# Editing a minibinder against a DUF427 domain-containing protein

Our target is a DUF427 domain-containing protein: MPQRIPPQPGQESVWDYPRPPRLEPVSKRIQIIFNGQTIADTTAGYRVLETSHPPVYYLPPADIQMQYLQATTRGSFCEWKGNALYYHLSVGDKRVENVAWAYPTPTKNFQSIANYLAFYAQPMDACYVNSELVTPQPGEFYGGWITKDIVGPFKGTPGSWGW

Our starting binder: MTYREQLDELERKVLARLSPEERRDGARRLFARMRNYPYSDEDREEIADKLREKLERVARAEDPDEFYFDDPN

Predicted complex (target, then binder):
């Protein structure tokens, strides 16, 4: 069991997040920049909150430059949301593989994010939440976005098995 | 067939398609979580159907190890 970081006023501890995960809408402005281009800019996103994970933001395709995204052969399975498919991102001469994912036919509790895309932050030029630069969740598989109001310890660090 | 029996069958099919032991261990942890979380009967049916859809895709895949039995959250 990891030693929790007590949250200060205005902070959230990921150890107070529920399991099963909660889905909630967010009105914060979410922006993604890749190879000098704004890939996404929205205030109509959602976030998924699950114990030990920083939030993952799910963005509406209408606010994403979808012409830069190409579906891939990768898939994953979530026991809560169902089957995800993945996308490559290509802008100009830069390409990142399997950098985003979506649930086209999610379970009923996650219908609000059907086809919404979530992105790994690490390969982007920048990701912002209300103009704050995002720090990616540690490790390579999980796609949580860390801002100063979110405290860990976070799953994905060495020794975090079973969190 | 009971939910646990369905999961046992699905787990055997998933593990048969995955080659690296690390990937198989990920799937085993997923199935353990699914057995231990309470689901309504409706939720159990829904998620089992999603898992069968996954298996159909994995069975047709040129590289079944492109399919993860865990999610980025």

Every structure here, and the effect of every edit, is computed rather than measured.

## 1. K50A/D70E

We begin with binder K50, in helix 3, which lies against target G82 and T107 and hydrogen-bonds to N83 and the T105 backbone. Binder D70, in the tail loop, rests on target F141. The predicted consequence of K50A/D70E: greatly weakened binding.

No reliable pose emerges. Alanine cannot match lysine's reach, though either edit could be responsible. The starting binder remains the current lead.

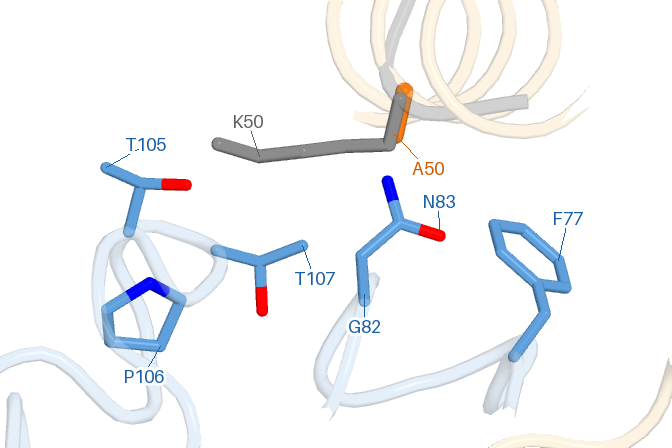
K50A overlaid on the earlier pose near target G82, N83, T105 and T107, with the old side chain gray, the new one orange and the target blue. Here and below, any dashes link polar atoms that lie close in one sampled model; the text follows the consensus of the predictions, so the two can differ.

## 2. E46Q/Y68N

In helix 3, binder E46 touches target T107 and holds K108 by a salt bridge and a hydrogen bond. Binder Y68, in the tail, contacts target R74 and S76 and pairs backbones with G75 and F77. It would seem that E46Q/Y68N leaves predicted affinity far lower.

The binder shifts: Q46 only grazes target T105, and N68 brushes F141 and W161. Losing the charge, the ring or both may undo the original fit.

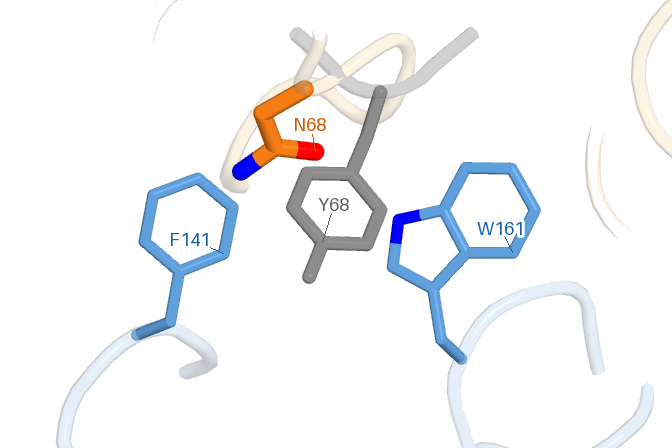
Y68N near target F141 and W161, with the old binder overlaid on the new pose.

## 3. E46I/D70L

Now two binder acids turn hydrophobic: E46, the partner of target K108, and D70, beside target F141. With E46I/D70L, we expect the target to find a much looser partner.

The pose is uncertain. Both mutants that neutralize position 46 fare badly, suggesting its charge matters, although neither tests it alone.

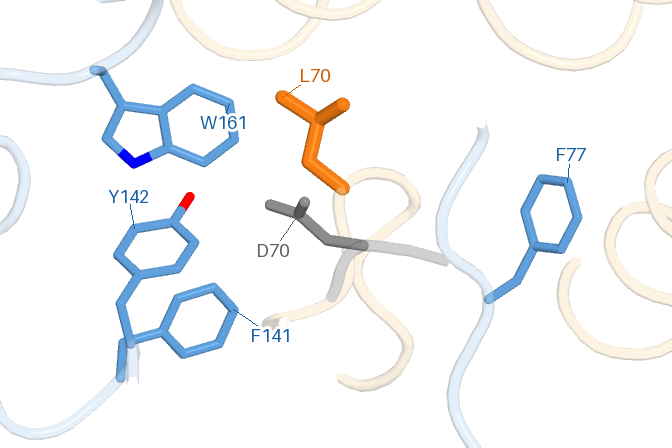
D70L with target F77, F141, Y142 and W161.

## 4. L30S/E53R

Binder L30, in helix 2, sits against target F77 and E79, while E53, in helix 3, skims target N83 and T105. We assess L30S/E53R, and the modelled binder falls far short of the current lead.

Again we have no dependable pose. Serine may be too short to fill leucine's place, or the charge reversal may be to blame.

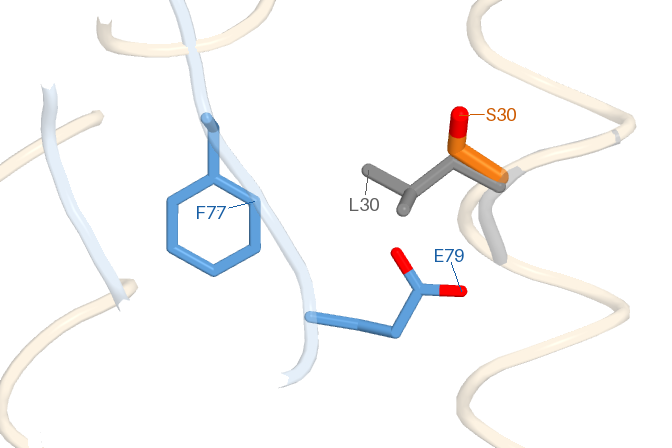
L30S overlaid on the earlier pose beside target F77 and E79.

## 5. K50E/E53D

Here we reverse the charge of binder K50, which reaches the target T105 backbone, and shorten E53 at the interface's edge. The computed consequence of K50E/E53D: sharply weakened binding.

The binder finds no convincing placement. Glutamate cannot donate lysine's side-chain hydrogen bond, which may explain the loss.

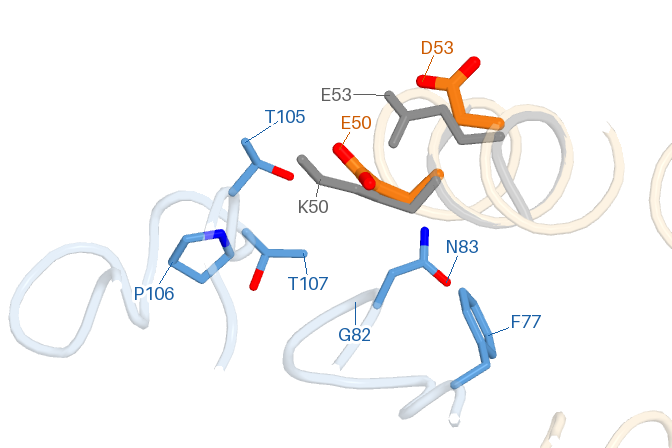
K50E/E53D overlaid on the earlier pose near target G82, N83, T105 and T107.

## 6. K54M/D70E

Binder K54, in helix 3, lies across target S76, F77 and N83, and D70 touches target F141. It would seem that K54M/D70E leaves predicted affinity higher.

M54 contacts target G75, S76 and N83, while E70 scarcely meets F141. An uncharged chain may sit more comfortably on this strand, though the edits share the credit. Since D70E is tolerated here, K50A probably caused the first mutant's loss. We carry both edits forward as the current lead.

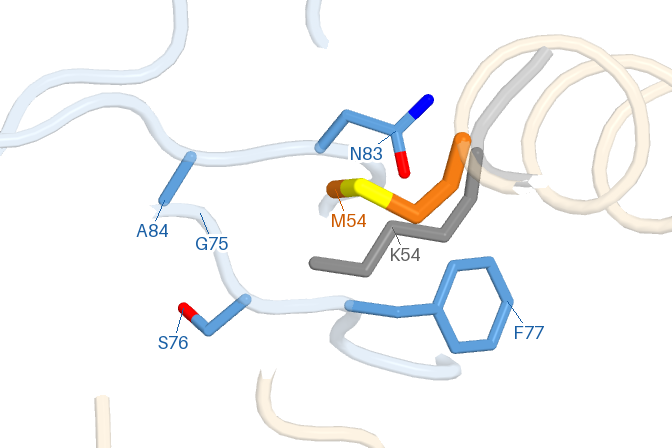
K54M with target G75, S76, F77 and N83.

## 7. L30Q/E53I

We return to binder L30, against target F77 and E79, and E53, just within reach of target N83. Given L30Q/E53I, the target should find a roughly unchanged partner, by our prediction.

Q30 hydrogen-bonds to target E79, perhaps making up for lost packing, and I53 stays peripheral. Binder D43 loses its salt bridge to target K108 at no apparent net cost. We keep the current lead.

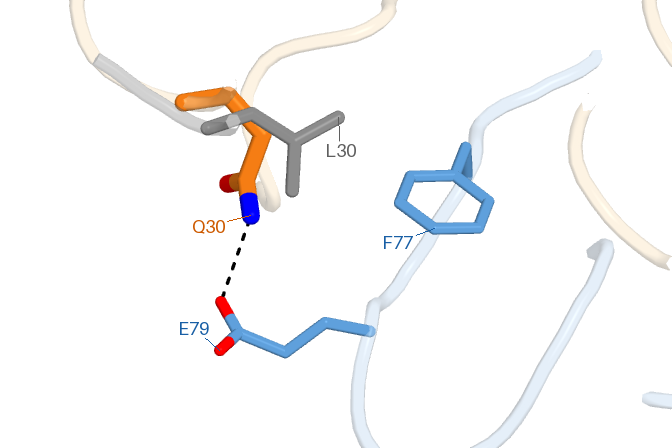
L30Q beside target F77 and E79.

## 8. M54I/E66D

Binder M54 covers target G75, S76 and N83. In the tail, binder E66 forms a salt bridge with target R74 and pairs backbones with G75. We assess M54I/E66D, and the modelled binder performs like the current lead.

I54 contacts target S76, F77 and N83; D66 keeps both links and adds hydrogen bonds to T73 and the R74 backbone. Preserving each position's chemistry appears sufficient. Neither edit is retained.

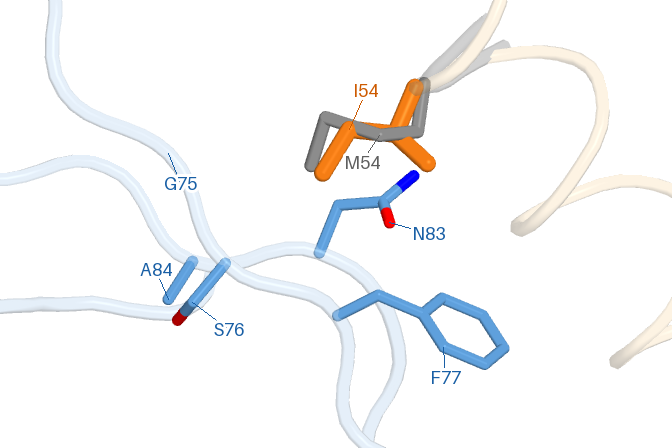
M54I with target G75, S76, F77 and N83.

## 9. M34F/R57F

Binder M34, in helix 2, nestles against target F77 and E79, whereas R57, in helix 3, lightly touches target R74, G75, A84 and L85. The predicted consequence of M34F/R57F: weakened binding.

Neither phenylalanine makes a lasting contact, and binder L30 loses target E79. A rigid ring may not fit where flexible methionine does, though R57F could contribute.

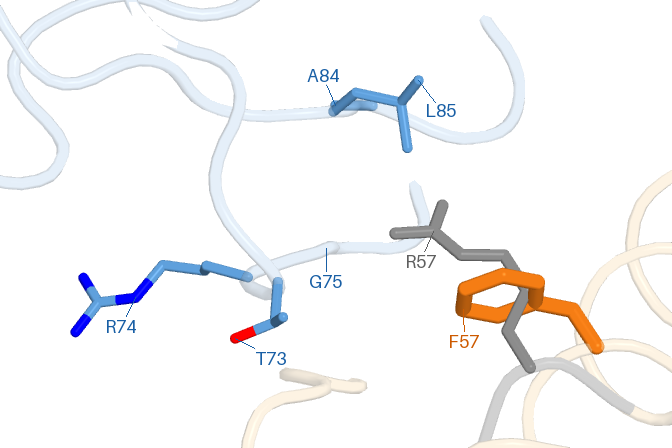
R57F near target R74, G75, A84 and L85.

## 10. I47L/D71S

Binder I47, in helix 3, meets target F77 and E79, and D71, in the tail, rests on target F77 and C78. It would seem that I47L/D71S raises predicted affinity.

L47 keeps the same neighbors. S71 still touches target C78, and now hydrogen-bonds to S76 and pairs backbones with F77. A small, neutral side chain may let the tail settle against the strand, but leucine's shape could help too. Both edits join the current lead.

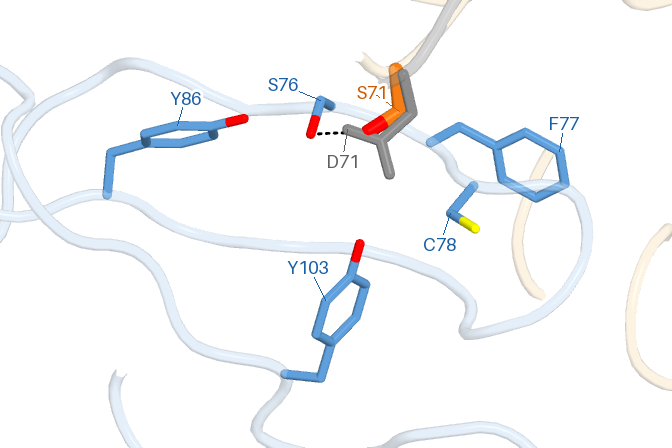
D71S with target S76, F77 and C78.

## 11. E42W/K50Y

In helix 3, binder E42 now forms a salt bridge with target K108, while K50 contacts target F77, G82, N83 and T105. Build in E42W/K50Y, and the target is predicted to find a far looser partner.

No trustworthy pose remains. Two bulky rings replace two charges, plausibly costing polar links and crowding the site. Every mutant replacing K50 has suffered heavily, though always with a second edit.

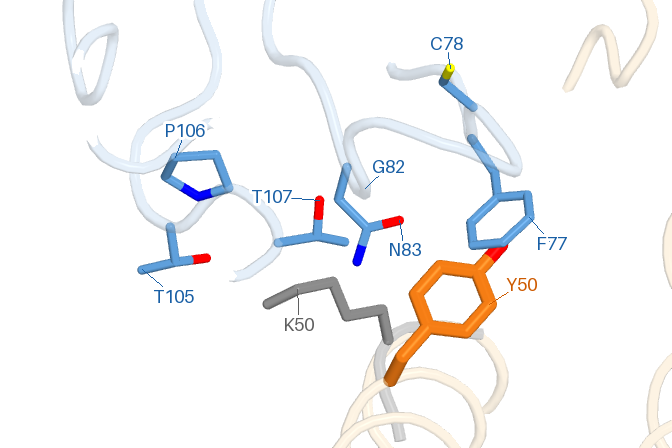
K50Y overlaid on the earlier pose near target F77, G82, N83 and T105.

## 12. E53Q/E66D

Binder E53 only brushes target N83, while E66 holds target R74 and G75. We assess E53Q/E66D, and the binder is predicted to match the current lead.

Q53 remains marginal. D66 again keeps the salt bridge and reaches target T73, so either acid seems to serve. The current lead stands.

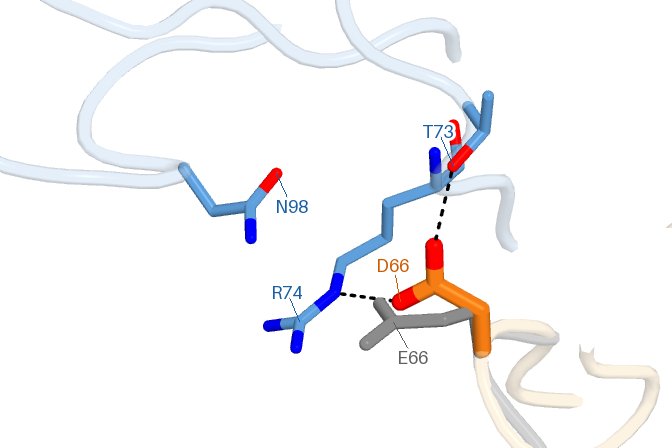
E66D with target T73, R74 and N98.

## 13. E53Q/R60A

We pair binder E53, near target N83, with R60, a helix 3 residue without a stable target contact. The computed consequence of E53Q/R60A: preserved binding.

Q53 still grazes target N83 and A60 stays clear, so probably little is at stake. We adopt neither edit.

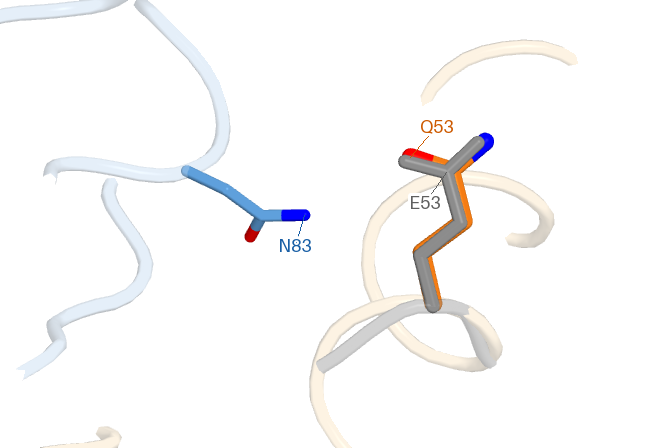
E53Q beside target N83.

## 14. E66D/N73G

Binder E66 pairs with target R74. The terminal binder residue, N73, touches target W101, bonds through its backbone to Y58, K81 and Y103, and through its side chain to Y86 and Y120. It would seem that E66D/N73G leaves predicted affinity about where it was.

D66 behaves as before, and G73 retains the backbone bonds to target Y58 and K81. The asparagine side chain may be dispensable, or new contacts from binder F69 and E70 to target F77 may compensate. The current lead stays.

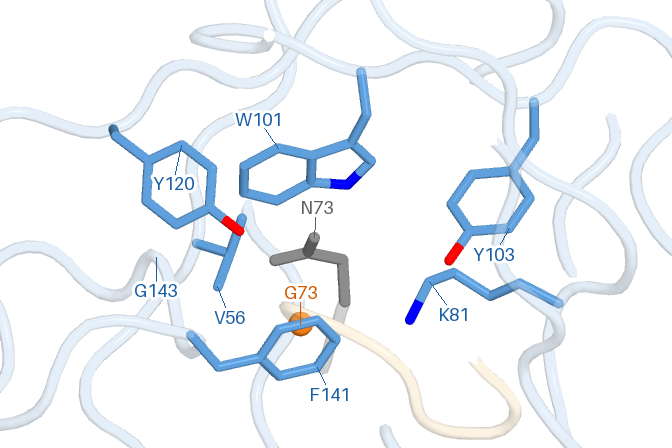
N73G near target K81, W101, Y103 and Y120.

## 15. D25A/E53Q

Binder D25, in helix 2, has no consistent target partner, and E53 skims target N83. With D25A/E53Q, we expect the target to find an essentially unchanged partner.

A25 remains out of contact, and Q53 just reaches target N83 and T105. Both acids appear optional, and we keep the current lead.

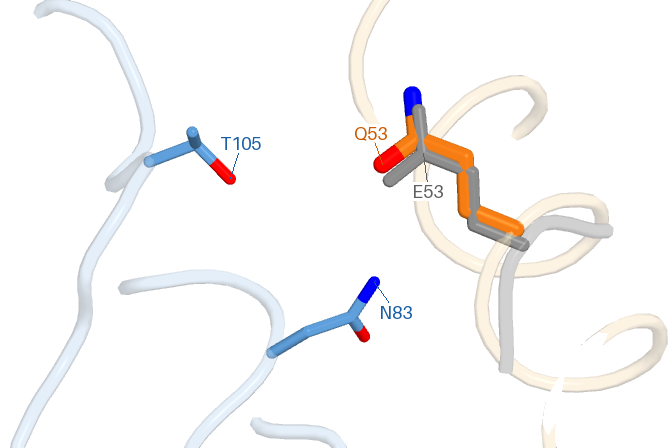
E53Q near target N83 and T105.

## 16. Y37R/F67L

Binder Y37, in the loop after helix 2, leans on target P20 and W80, and F67, in the tail, covers target G75. We assess Y37R/F67L, and the modelled binder underperforms the current lead.

R37 keeps target W80 and gains a salt bridge to E79, but loses P20; L67 still touches G75. Aromatic packing may be worth more than the new charge pair, though we cannot say which ring matters.

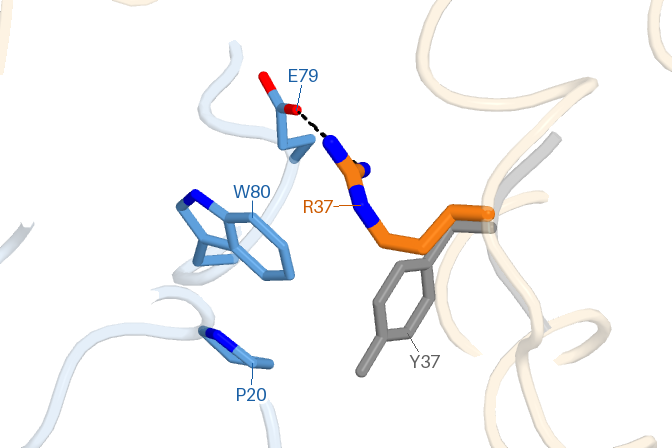
Y37R with target P20, E79 and W80.

## What this target wants

Our best design is the tenth mutant, carrying I47L/K54M/D70E/D71S, and is predicted to bind far better than the start: MTYREQLDELERKVLARLSPEERRDGARRLFARMRNYPYSDEDREELADKLREMLERVARAEDPDEFYFESPN

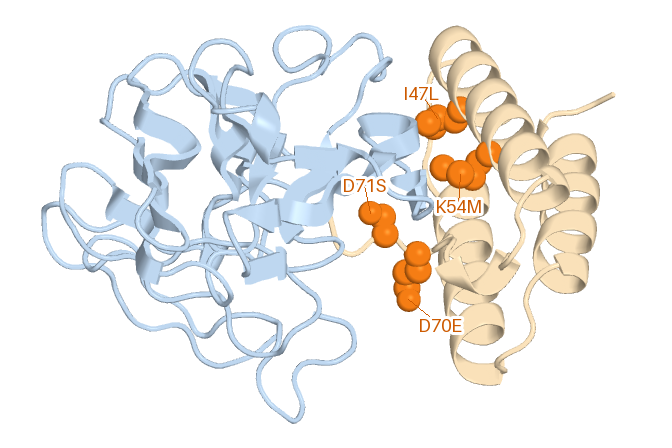
The final complex, with the target pale blue, the binder pale orange and the changed side chains as orange spheres.

The predictions favor covering target F77 and its neighbors with aliphatic side chains at binder positions 30, 34, 47, 51 and 54, although glutamine can serve at 30. They favor lysine at binder 50, reaching the target T105 backbone, and acids at 42 and 46 near target K108.

They also favor a tail that follows target G75 to C78, with either acid at binder 66 for target R74, tyrosine at 68 and serine at 71. Binder rings at 37 and 67 look worth keeping, while 25, 53 and 60 allow some latitude.

Remembering that every edit comes paired, the predictions argue against replacing binder K50, neutralizing E46, shrinking L30 to serine, or introducing bulky rings at 34, 42 and 57.